Engineer: The target is a DUF2250 domain-containing protein from Desulfurella, possibly just one domain of it: MCKLDDLEIKILKYHKQKGCDYSKSLAKELNIKLCEAFMVHKKLLSLGYLEKVSSRLTKYKVNNKTKIIKHRNHTYYQLSQNGKQFLKDLIS

The starting nanobody, numbered sequentially rather than by an antibody scheme, is: QLQLVESGGGLVQAGGSLRLSCTASGSSYSMGWFRQGPGKEREFVAVIYVKSGNTYYVDSVKGRFTISRDNAKNTLYLQMNSLKSEDTAVYYCAAQAPYSIYYMYWGKGTRVTVSS

Predicted structure:
Amino acid sequence: MCKLDDLEIKILKYHKQKGCDYSKSLAKELNIKLCEAFMVHKKLLSLGYLEKVSSRLTKYKVNNKTKIIKHRNHTYYQLSQNGKQFLKDLIS
Amino acid sequence: QLQLVESGGGLVQAGGSLRLSCTASGSSYSMGWFRQGPGKEREFVAVIYVKSGNTYYVDSVKGRFTISRDNAKNTLYLQMNSLKSEDTAVYYCAAQAPYSIYYMYWGKGTRVTVSS
């Protein structure tokens, strides 16, 4: 039997409100240790409540042409559809 | 106290199909499948929500695996088609309790080996 704790729920709710983010940014925003953010992201990923964003791409228009800049050195996470359903069921 | 018993694992050639079953001892809020490959962490495969019938899959199995449930028999199924060697794993049935969705119960697992 496995149980989600309050921090794990808080991090899911964070992603519902803020969208995609990486562990160091989330740790700063929630004022928690970086190791805690890594551990929770890994657990929620393995449970299927979060998913990795394959790459974070930033688009700009320059003279009607789109440029793509890839954010390096960070793994971004977002709620999966299962994670969205899980949070919906907590409210019910 | 929710008990889950898996069956249907075995050896199958790549491109083949296999159906896993899991019988639950009581009511669930959700039921799902997880898997653990050699040297890997346990990962989510698929889930079905009992009341709504909604299903969700990890991207790597979409279009190949189908989760379903027989409500009368309290039995969960995973139909696995177009199997690949990377699908080799111990597959675990899992369920969330109806009285608290924080709790996840696990079966003992059933082994699936996909040979090339």
């Amino acid at each position: 039997m496995c149980k989600l704790d309050d921090l794990e729920i808080k991090i899911l709710k964070y992603h519902k409100q803020k969208g995609c983010d990486y562990s160091k940014s989330l740790a700063k925003e929630l004022n928690i240790k970086l190791c805690e953010a890594f551990m929770v992201h890994k657990k929620l990923l393995s449970l299927g409540y979060l998913e990795k964003v394959s790459s974070r791409l930033t688009k700009y228009k320059v003279n009607n042409k789109t440029k793509i800049i890839k954010h390096r050195n960070h793994t971004y996470y977002q709620l999966s559809q299962n994670g969205k359903q899980f949070l919906k069921d907590l409210i019910s | 106290q929710l008990q889950l018993v898996e069956s249907g694992g075995g050896l199958v050639q790549a491109g083949g199909s296999l159906r896993l079953s899991c019988t639950a001892s009581g009511s669930s809020y959700s039921m799902g499948w997880f898997r653990q490959g050699p040297g890997k962490e346990r990962e989510f495969v698929a889930v079905i929500y009992v009341k709504s019938g909604n299903t969700y899959y990890v991207d790597s199995v979409k279009g190949r695996f189908t989760i379903s449930r027989d409500n009368a028999k309290n039995t969960l199924y995973l139909q696995m088609n177009s199997l690949k060697s990377e699908d080799t794993a111990v597959y675990y049935c899992a369920a969330q309790a109806p009285y608290s969705i924080y709790y996840m119960y696990w079966g003992k697992g059933t082994r699936v080996t996909v040979s090339s």

Analyst: Nothing here is measured; every structure and outcome is predicted.

Engineer: Would binder Tyr103 to Val help or hurt the interaction?

Analyst: It is predicted to hurt badly. Tyr103, in CDR3, rests against the target's Met1 and Lys3, while the mutant has no reliable pose. The smaller side chain may supply too little contact for this parent sequence, which stays unchanged.

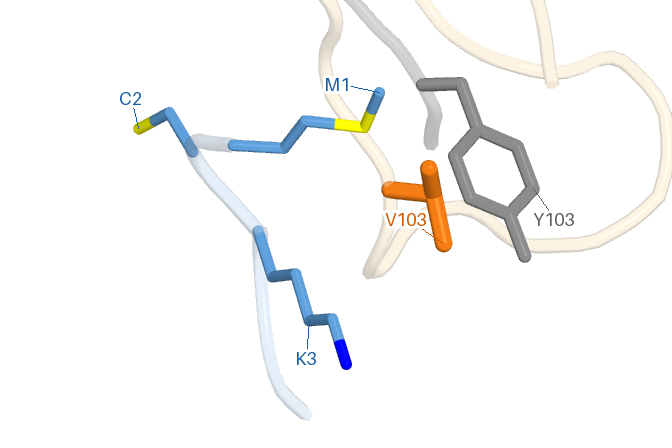
Binder Tyr103 to Val, with the old side chain gray, the new one orange, and target Met1, Cys2 and Lys3 blue. Throughout, dashed lines are the polar contacts of just the one model drawn; the description keeps to bonds found in a majority of the models.

Engineer: Tell me whether binder Ser30 to Gly raises, lowers or preserves binding.

Analyst: It lowers predicted binding, so serine stays. Ser30, in CDR1, has no lasting target contact, so contacts don't explain why the mutant's placement becomes uncertain. Glycine may make the loop too flexible.

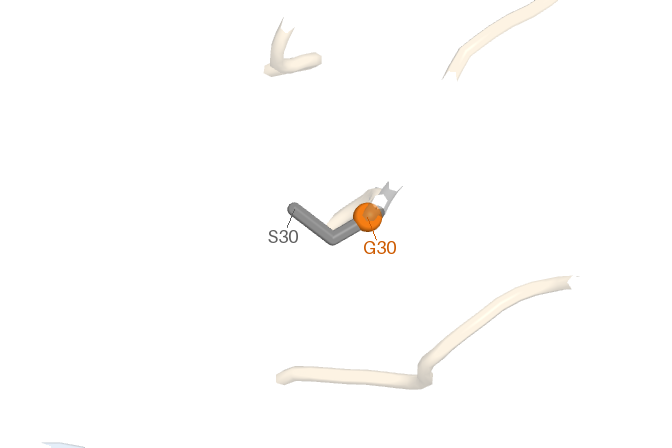
Binder Ser30 to Gly, overlaid on the parent's pose, with no target residue close enough to draw.

Engineer: Can you tell me whether binder Ser28 to Thr with Ser30 to Gly damages the interface?

Analyst: Yes, predicted binding suffers greatly, and neither is kept. Neither serine steadily touches the target, yet the mutant lacks a dependable pose. A change in CDR1's shape could be responsible.

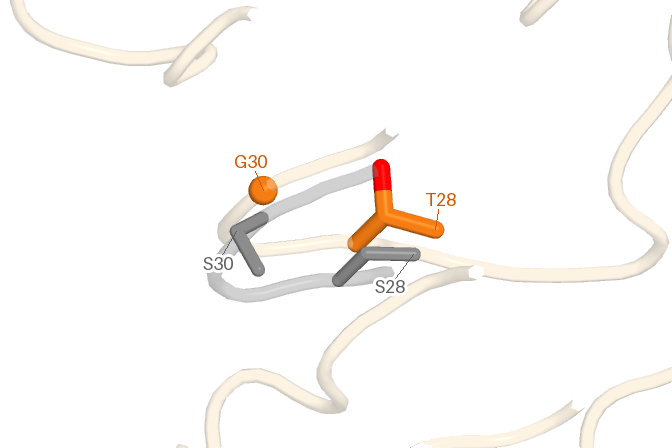
Binder Ser28 to Thr and Ser30 to Gly, with no target residue close enough to draw.

Engineer: Describe the change in predicted affinity from binder Tyr56 to Phe.

Analyst: Predicted affinity falls sharply, so tyrosine stays. At the end of CDR2, it lies against the target's helical Gln81, Asn82 and Gln85 and hydrogen-bonds to Gln85. Phenylalanine lacks only the hydroxyl but gives no trustworthy pose, suggesting that this polar patch needs more than a ring.

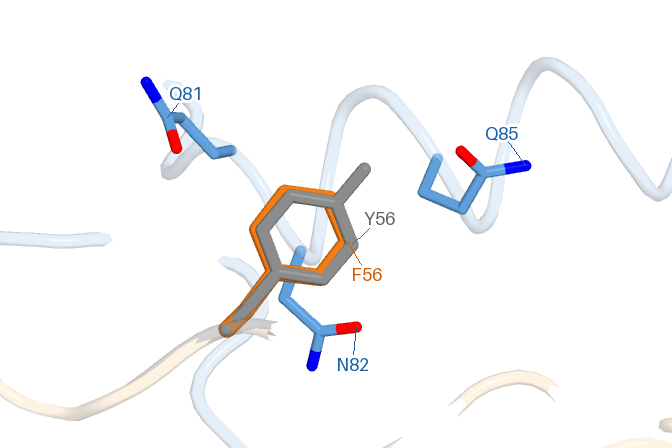
Binder Tyr56 to Phe, overlaid on the parent's pose beside target Gln81, Asn82 and Gln85.

Engineer: Would binder Val47 to Thr help or hurt?

Analyst: It is expected to hurt a great deal and is dropped. Val47, where CDR2 begins, only grazes target Asn82, and the mutant cannot be placed reliably. Threonine adds a hydroxyl within the same short, branched shape, perhaps burying it without reaching a partner.

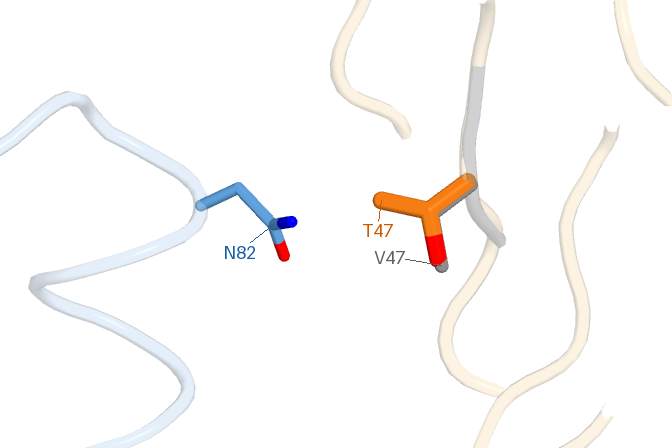
Binder Val47 to Thr, overlaid on the parent's pose beside target Asn82.

Engineer: Does binder Ser28 to Thr with Val47 to Asn raise, lower or preserve binding?

Analyst: It raises predicted binding greatly, and this mutant becomes the parent sequence. Where valine only brushed target Asn82, Asn47 hydrogen-bonds to it. Binder Tyr49 gains a bond to that residue's backbone and binder Asn54 one to target Gln85, while binder Ile101 leaves target Asp89. An amide reaches farther than threonine's hydroxyl and can both donate and accept hydrogen bonds, which may suit this helix. Position 28 still makes no steady contact, but neither mutation appears alone, so the credit belongs to the pair.

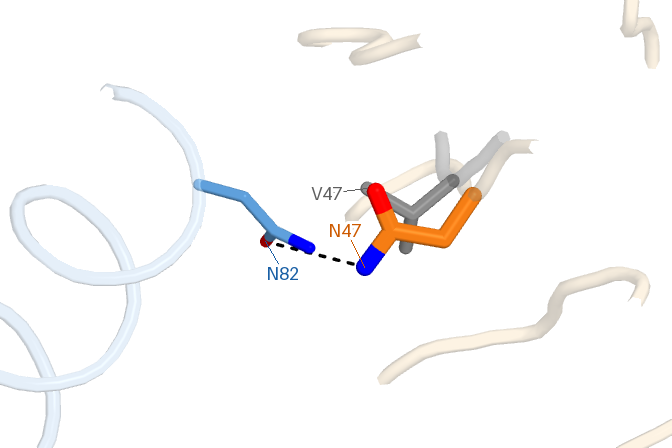
Binder Val47 to Asn beside target Asn82.

Engineer: Does binder Gln96 to Leu with Ile101 to Arg damage the interface?

Analyst: Yes, modelled binding suffers severely, and both are discarded. In CDR3, Gln96 hydrogen-bonds to target Tyr49 and Ile101 nestles against target Phe86 and Leu90. The mutant has no credible pose. Leucine's side chain cannot make that bond and arginine brings charge to a greasy patch, so either could be responsible.

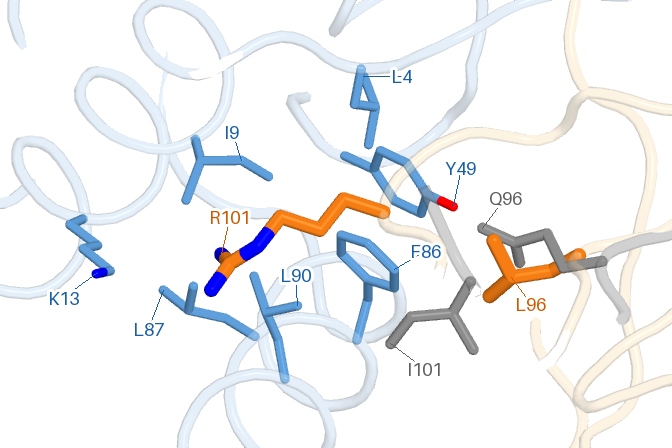
Binder Gln96 to Leu and Ile101 to Arg, overlaid on the parent's pose with target Leu4, Ile9, Lys13, Tyr49, Phe86, Leu87 and Leu90.

Engineer: How does predicted affinity change with binder Tyr103 to Val in the current parent sequence?

Analyst: Predicted affinity rises, and Val103 joins the parent sequence. Valine touches target Met1 and Lys3 just as tyrosine does, so the contacts don't explain the gain. The same mutation fares badly in the starting nanobody. Perhaps the added hydrogen bonds to the target helix now hold the binder well enough for a compact side chain to serve.

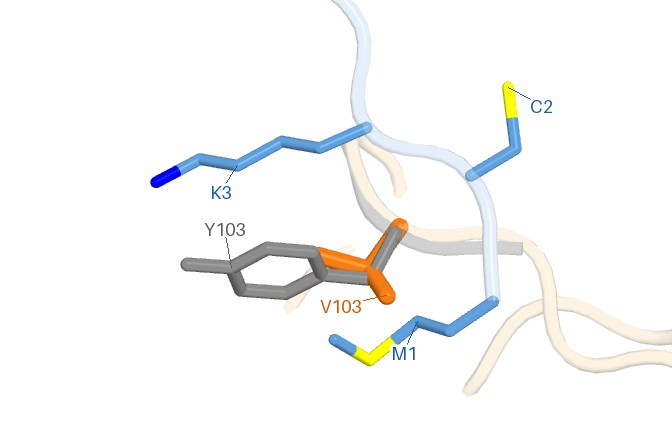
Binder Tyr103 to Val beside target Met1, Cys2 and Lys3.

Engineer: Would binder Tyr56 to Thr with Ile101 to Leu help or hurt?

Analyst: The pair is predicted to hurt and is not kept. Thr56 still touches target Gln81 and bonds to Asn82, but loses tyrosine's hold on Gln85. Leu101 meets target Asp89 instead of Phe86 and Leu90. Binder Asn47 loses its bond to target Asn82, and binder Phe44 its backbone bond with target Ser46 and contact with Leu47. Such scattered losses suggest that the binder shifts.

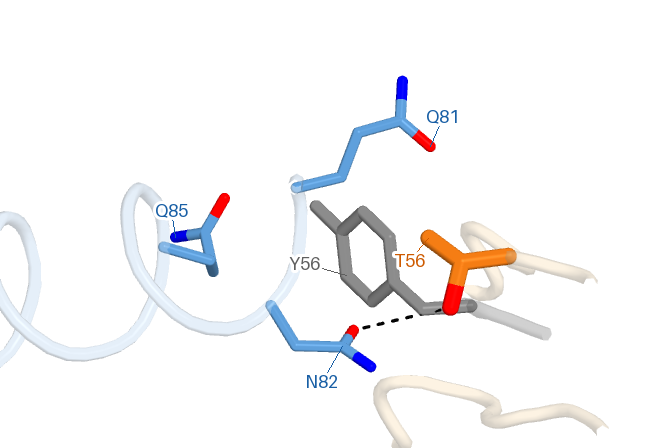
Binder Tyr56 to Thr beside target Gln81, Asn82 and Gln85.

Engineer: Tell me whether binder Tyr29 to Thr with Met104 to Gln raises, lowers or preserves binding.

Analyst: It lowers computed binding steeply, so neither stays. Tyr29 leans on and hydrogen-bonds to target Asp89, and Met104 pairs backbones with target Cys2. The mutant's pose is uncertain. Threonine may be too short and glutamine too polar, but their effects can't be separated.

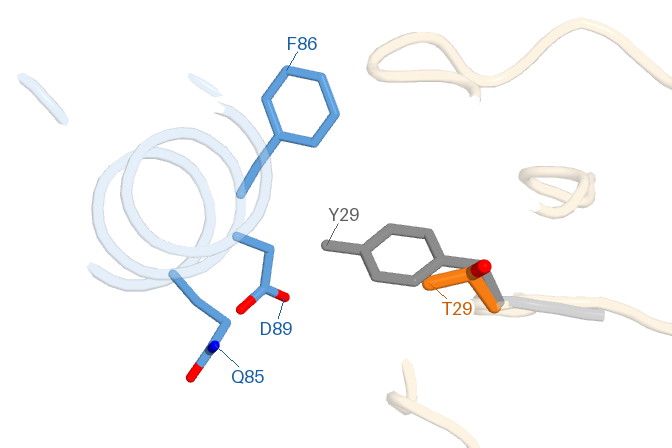
Binder Tyr29 to Thr, overlaid on the parent's pose beside target Gln85, Phe86 and Asp89.

Engineer: Can you tell me whether binder Tyr105 to Pro damages the interface?

Analyst: Yes, predicted binding suffers heavily, and tyrosine remains. Proline gives up the contact with target Met1. Binder Tyr102 also loses its backbone bond with target Leu4, binder Tyr49 its bond to target Asn82's backbone, and binder Asn54 its bond to target Gln85. Proline's constrained backbone probably distorts the end of CDR3.

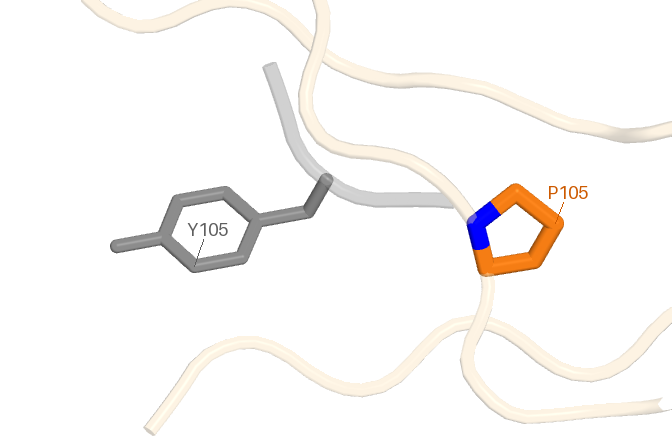
Binder Tyr105 to Pro, with the parent overlaid on the mutant's pose and no target residue close enough to draw.

Engineer: Describe the change in predicted affinity from binder Tyr49 to His.

Analyst: Predicted affinity falls a long way, so the parent sequence stands. This CDR2 tyrosine hydrogen-bonds to both the side chain and backbone of target Asn82. Histidine keeps the contact with target Gln85 but bonds to Asp89 instead, and binder Asn54 loses its bond to Gln85. New packing by binder Asn47 on target Asn82 and binder Ile101 on target Asp89 apparently cannot compensate.

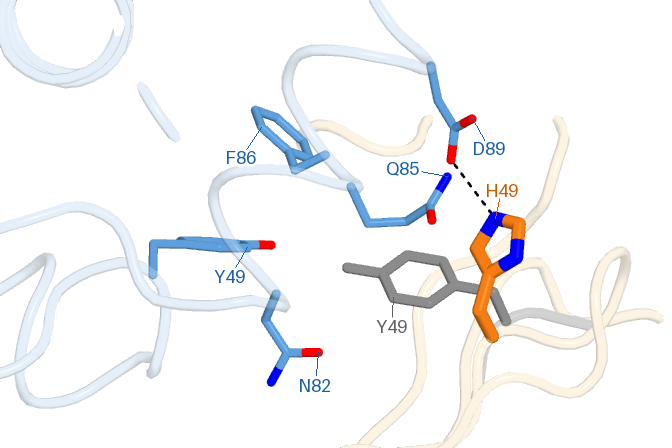
Binder Tyr49 to His beside target Tyr49, Asn82, Gln85, Phe86 and Asp89.

Engineer: Would binder Tyr29 to Trp help or hurt?

Analyst: It is expected to hurt and is set aside. Tryptophan touches target Phe86 as well as Asp89, but lacks tyrosine's hydrogen bond to Asp89. Binder Ile101 also loses contact with Phe86, so the bulkier ring may be displacing a useful neighbour.

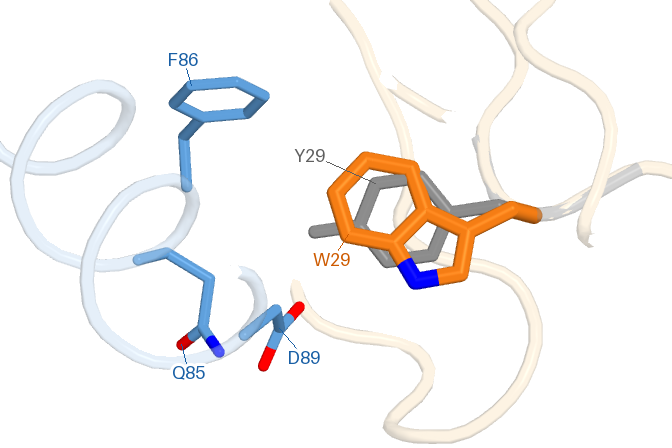
Binder Tyr29 to Trp beside target Gln85, Phe86 and Asp89.

Engineer: Does binder Tyr49 to His with Ile101 to Phe raise, lower or preserve binding?

Analyst: It lowers predicted binding greatly, and both are dropped. The original residues bond to target Asn82 and cover target Phe86 and Leu90, respectively, while the mutant has no convincing pose. Histidine alone is already very costly, so this says little about phenylalanine.

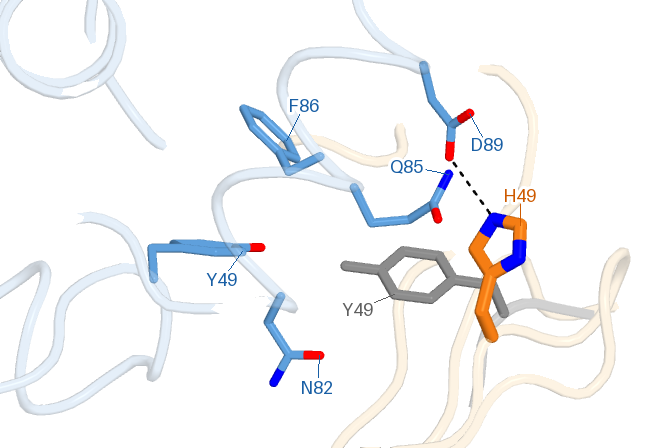
Binder Tyr49 to His in the double mutant, beside target Tyr49, Asn82, Gln85, Phe86 and Asp89.

Engineer: Does binder Val103 to Tyr with Met104 to Ala damage the interface?

Analyst: Yes, modelled binding suffers badly, and neither is kept. Val103 lies on target Met1 and Lys3 while Met104 bonds to Cys2, but the mutant cannot be positioned with confidence. Tyrosine undoes the earlier gain. Alanine could still form a backbone bond, so any further cost may reflect lost bulk.

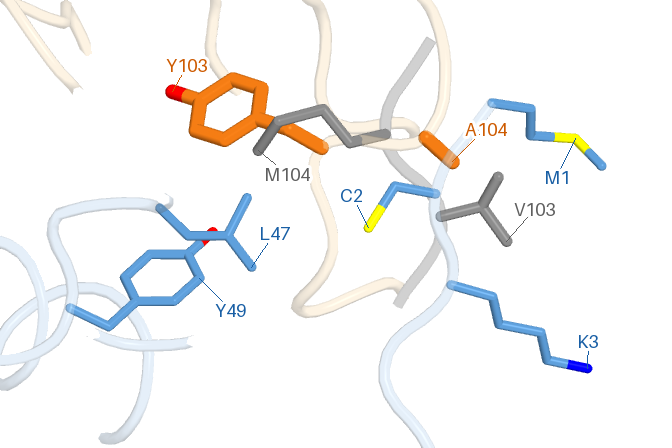
Binder Val103 to Tyr and Met104 to Ala, overlaid on the parent's pose with target Met1, Cys2, Lys3, Leu47 and Tyr49.

Engineer: How does predicted affinity change with binder Asn47 to Arg and Met104 to Val?

Analyst: Predicted affinity drops steeply, leaving the parent sequence in place. Its bonds to target Asn82 and Cys2 give way to an unreliable pose. Arginine may be too long for asparagine's space, and branched valine may fit poorly beside the paired backbones, but neither can be singled out.

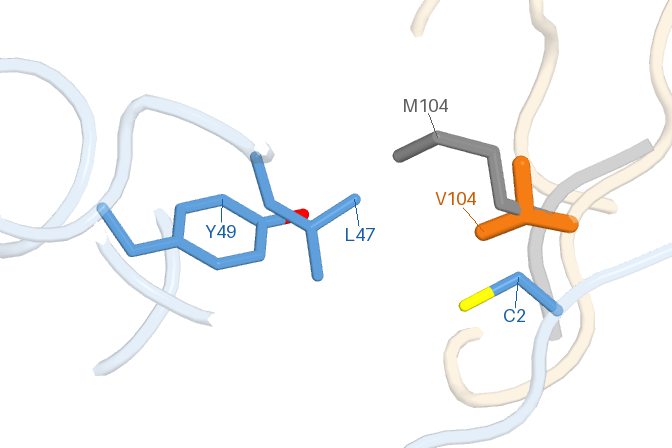
Binder Met104 to Val, overlaid on the parent's pose beside target Cys2, Leu47 and Tyr49.

Engineer: Would binder Val103 to Gln with Met104 to Leu help or hurt?

Analyst: The pair is predicted to hurt and is discarded. Leu104 keeps the backbone bond with target Cys2, but Gln103 only skims Met1, Cys2 and Lys3. Binder Ile101 gains contact with target Asp89, and binder Tyr102 with target Lys3 and Phe86. However, binder Phe44 leaves target Leu47, and the bonds from binder Tyr49 to target Asn82's backbone and binder Asn54 to target Gln85 disappear. Looser packing at the target's N-terminus may unsettle the rest.

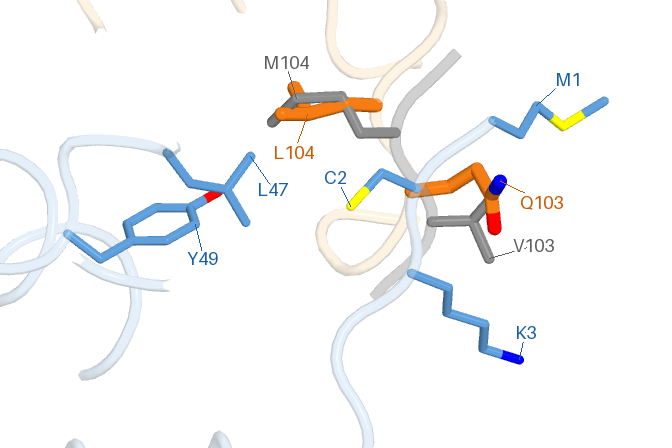
Binder Val103 to Gln and Met104 to Leu beside target Met1, Cys2, Lys3, Leu47 and Tyr49.

Engineer: Tell me whether binder Tyr29 to Leu with Gln96 to Arg raises, lowers or preserves binding.

Analyst: It lowers computed binding, so neither stays. Leu29 loses tyrosine's hold on target Asp89. Arg96 retains a bond to target Tyr49 and touches target Phe86, which gains a backbone bond from binder Tyr49 but loses binder Ile101. The losses seem to outweigh the additions.

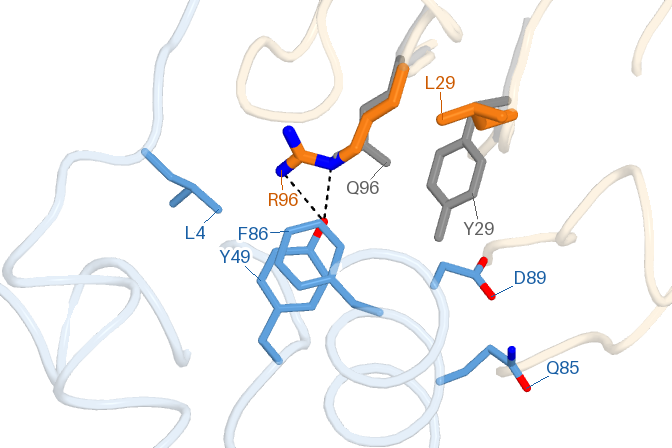
Binder Tyr29 to Leu and Gln96 to Arg beside target Leu4, Tyr49, Gln85, Phe86 and Asp89.

Engineer: Can you tell me whether binder Tyr49 to Ile damages the interface?

Analyst: Yes, predicted binding suffers greatly, and tyrosine stays. Isoleucine keeps neither the bonds to target Asn82 nor the packing on Gln85. Binder Phe44 loses its hold on target Ser46 and Leu47, and binder Asn54 its bond to Gln85, though binder Ile101 picks up target Asp89. Together with histidine, this suggests a need for tyrosine's reach and hydroxyl.

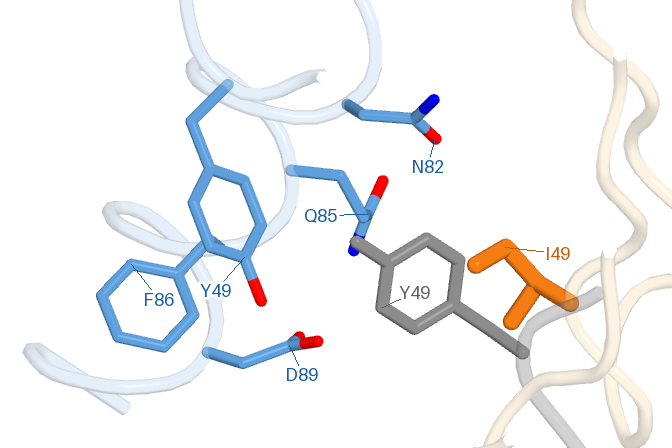
Binder Tyr49 to Ile beside target Tyr49, Asn82, Gln85, Phe86 and Asp89.

Engineer: Which design is best overall?

Analyst: The nanobody carrying Ser28 to Thr, Val47 to Asn and Tyr103 to Val has a confidently modelled interface and is predicted to bind far better than the start: QLQLVESGGGLVQAGGSLRLSCTASGSTYSMGWFRQGPGKEREFVANIYVKSGNTYYVDSVKGRFTISRDNAKNTLYLQMNSLKSEDTAVYYCAAQAPYSIYVMYWGKGTRVTVSS

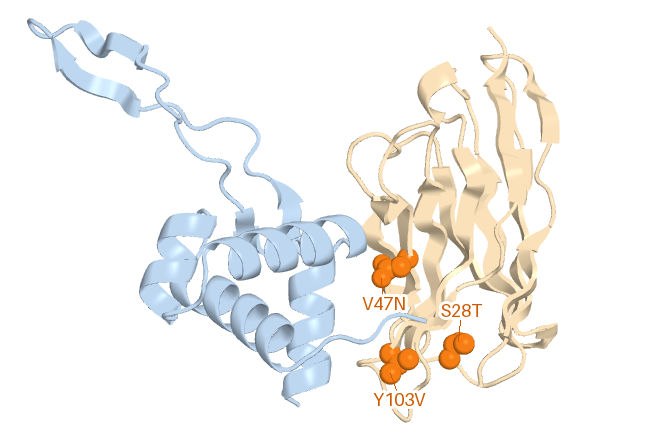
The final complex, with the target pale blue, the binder pale orange and side chains that differ from the start as orange spheres.

Engineer: What does this target want from a binder?

Analyst: Along the target helix, the predictions favor hydrogen-bonding side chains of suitable reach: binder Asn47 and Tyr49 for target Asn82, binder Asn54 and Tyr56 for target Gln85, and binder Tyr29 for target Asp89.

In CDR3, they favor hydrophobic Ile101 on target Phe86 and Leu90, aromatic Tyr102 on target Ile9 and Leu90, and polar Gln96 facing target Tyr49. Binder Tyr102 and Met104 pair backbones with target Leu4 and Cys2, while binder Val103, Tyr105 and Trp106 gather around target Met1. In the framework, binder Phe34 and Phe44 cover target Leu47, and binder Glu41 forms a salt bridge with target Lys42.

The predictions argue against replacing the binder's tyrosines at 29, 49 or 56, even with other aromatics, and against Gly30, Thr47 or Pro105. Changes at binder 96, 101 and 104 appear only in losing pairs, so that warning is less certain. Context matters too: compact Val103 is favored only once Thr28 and Asn47 are in place.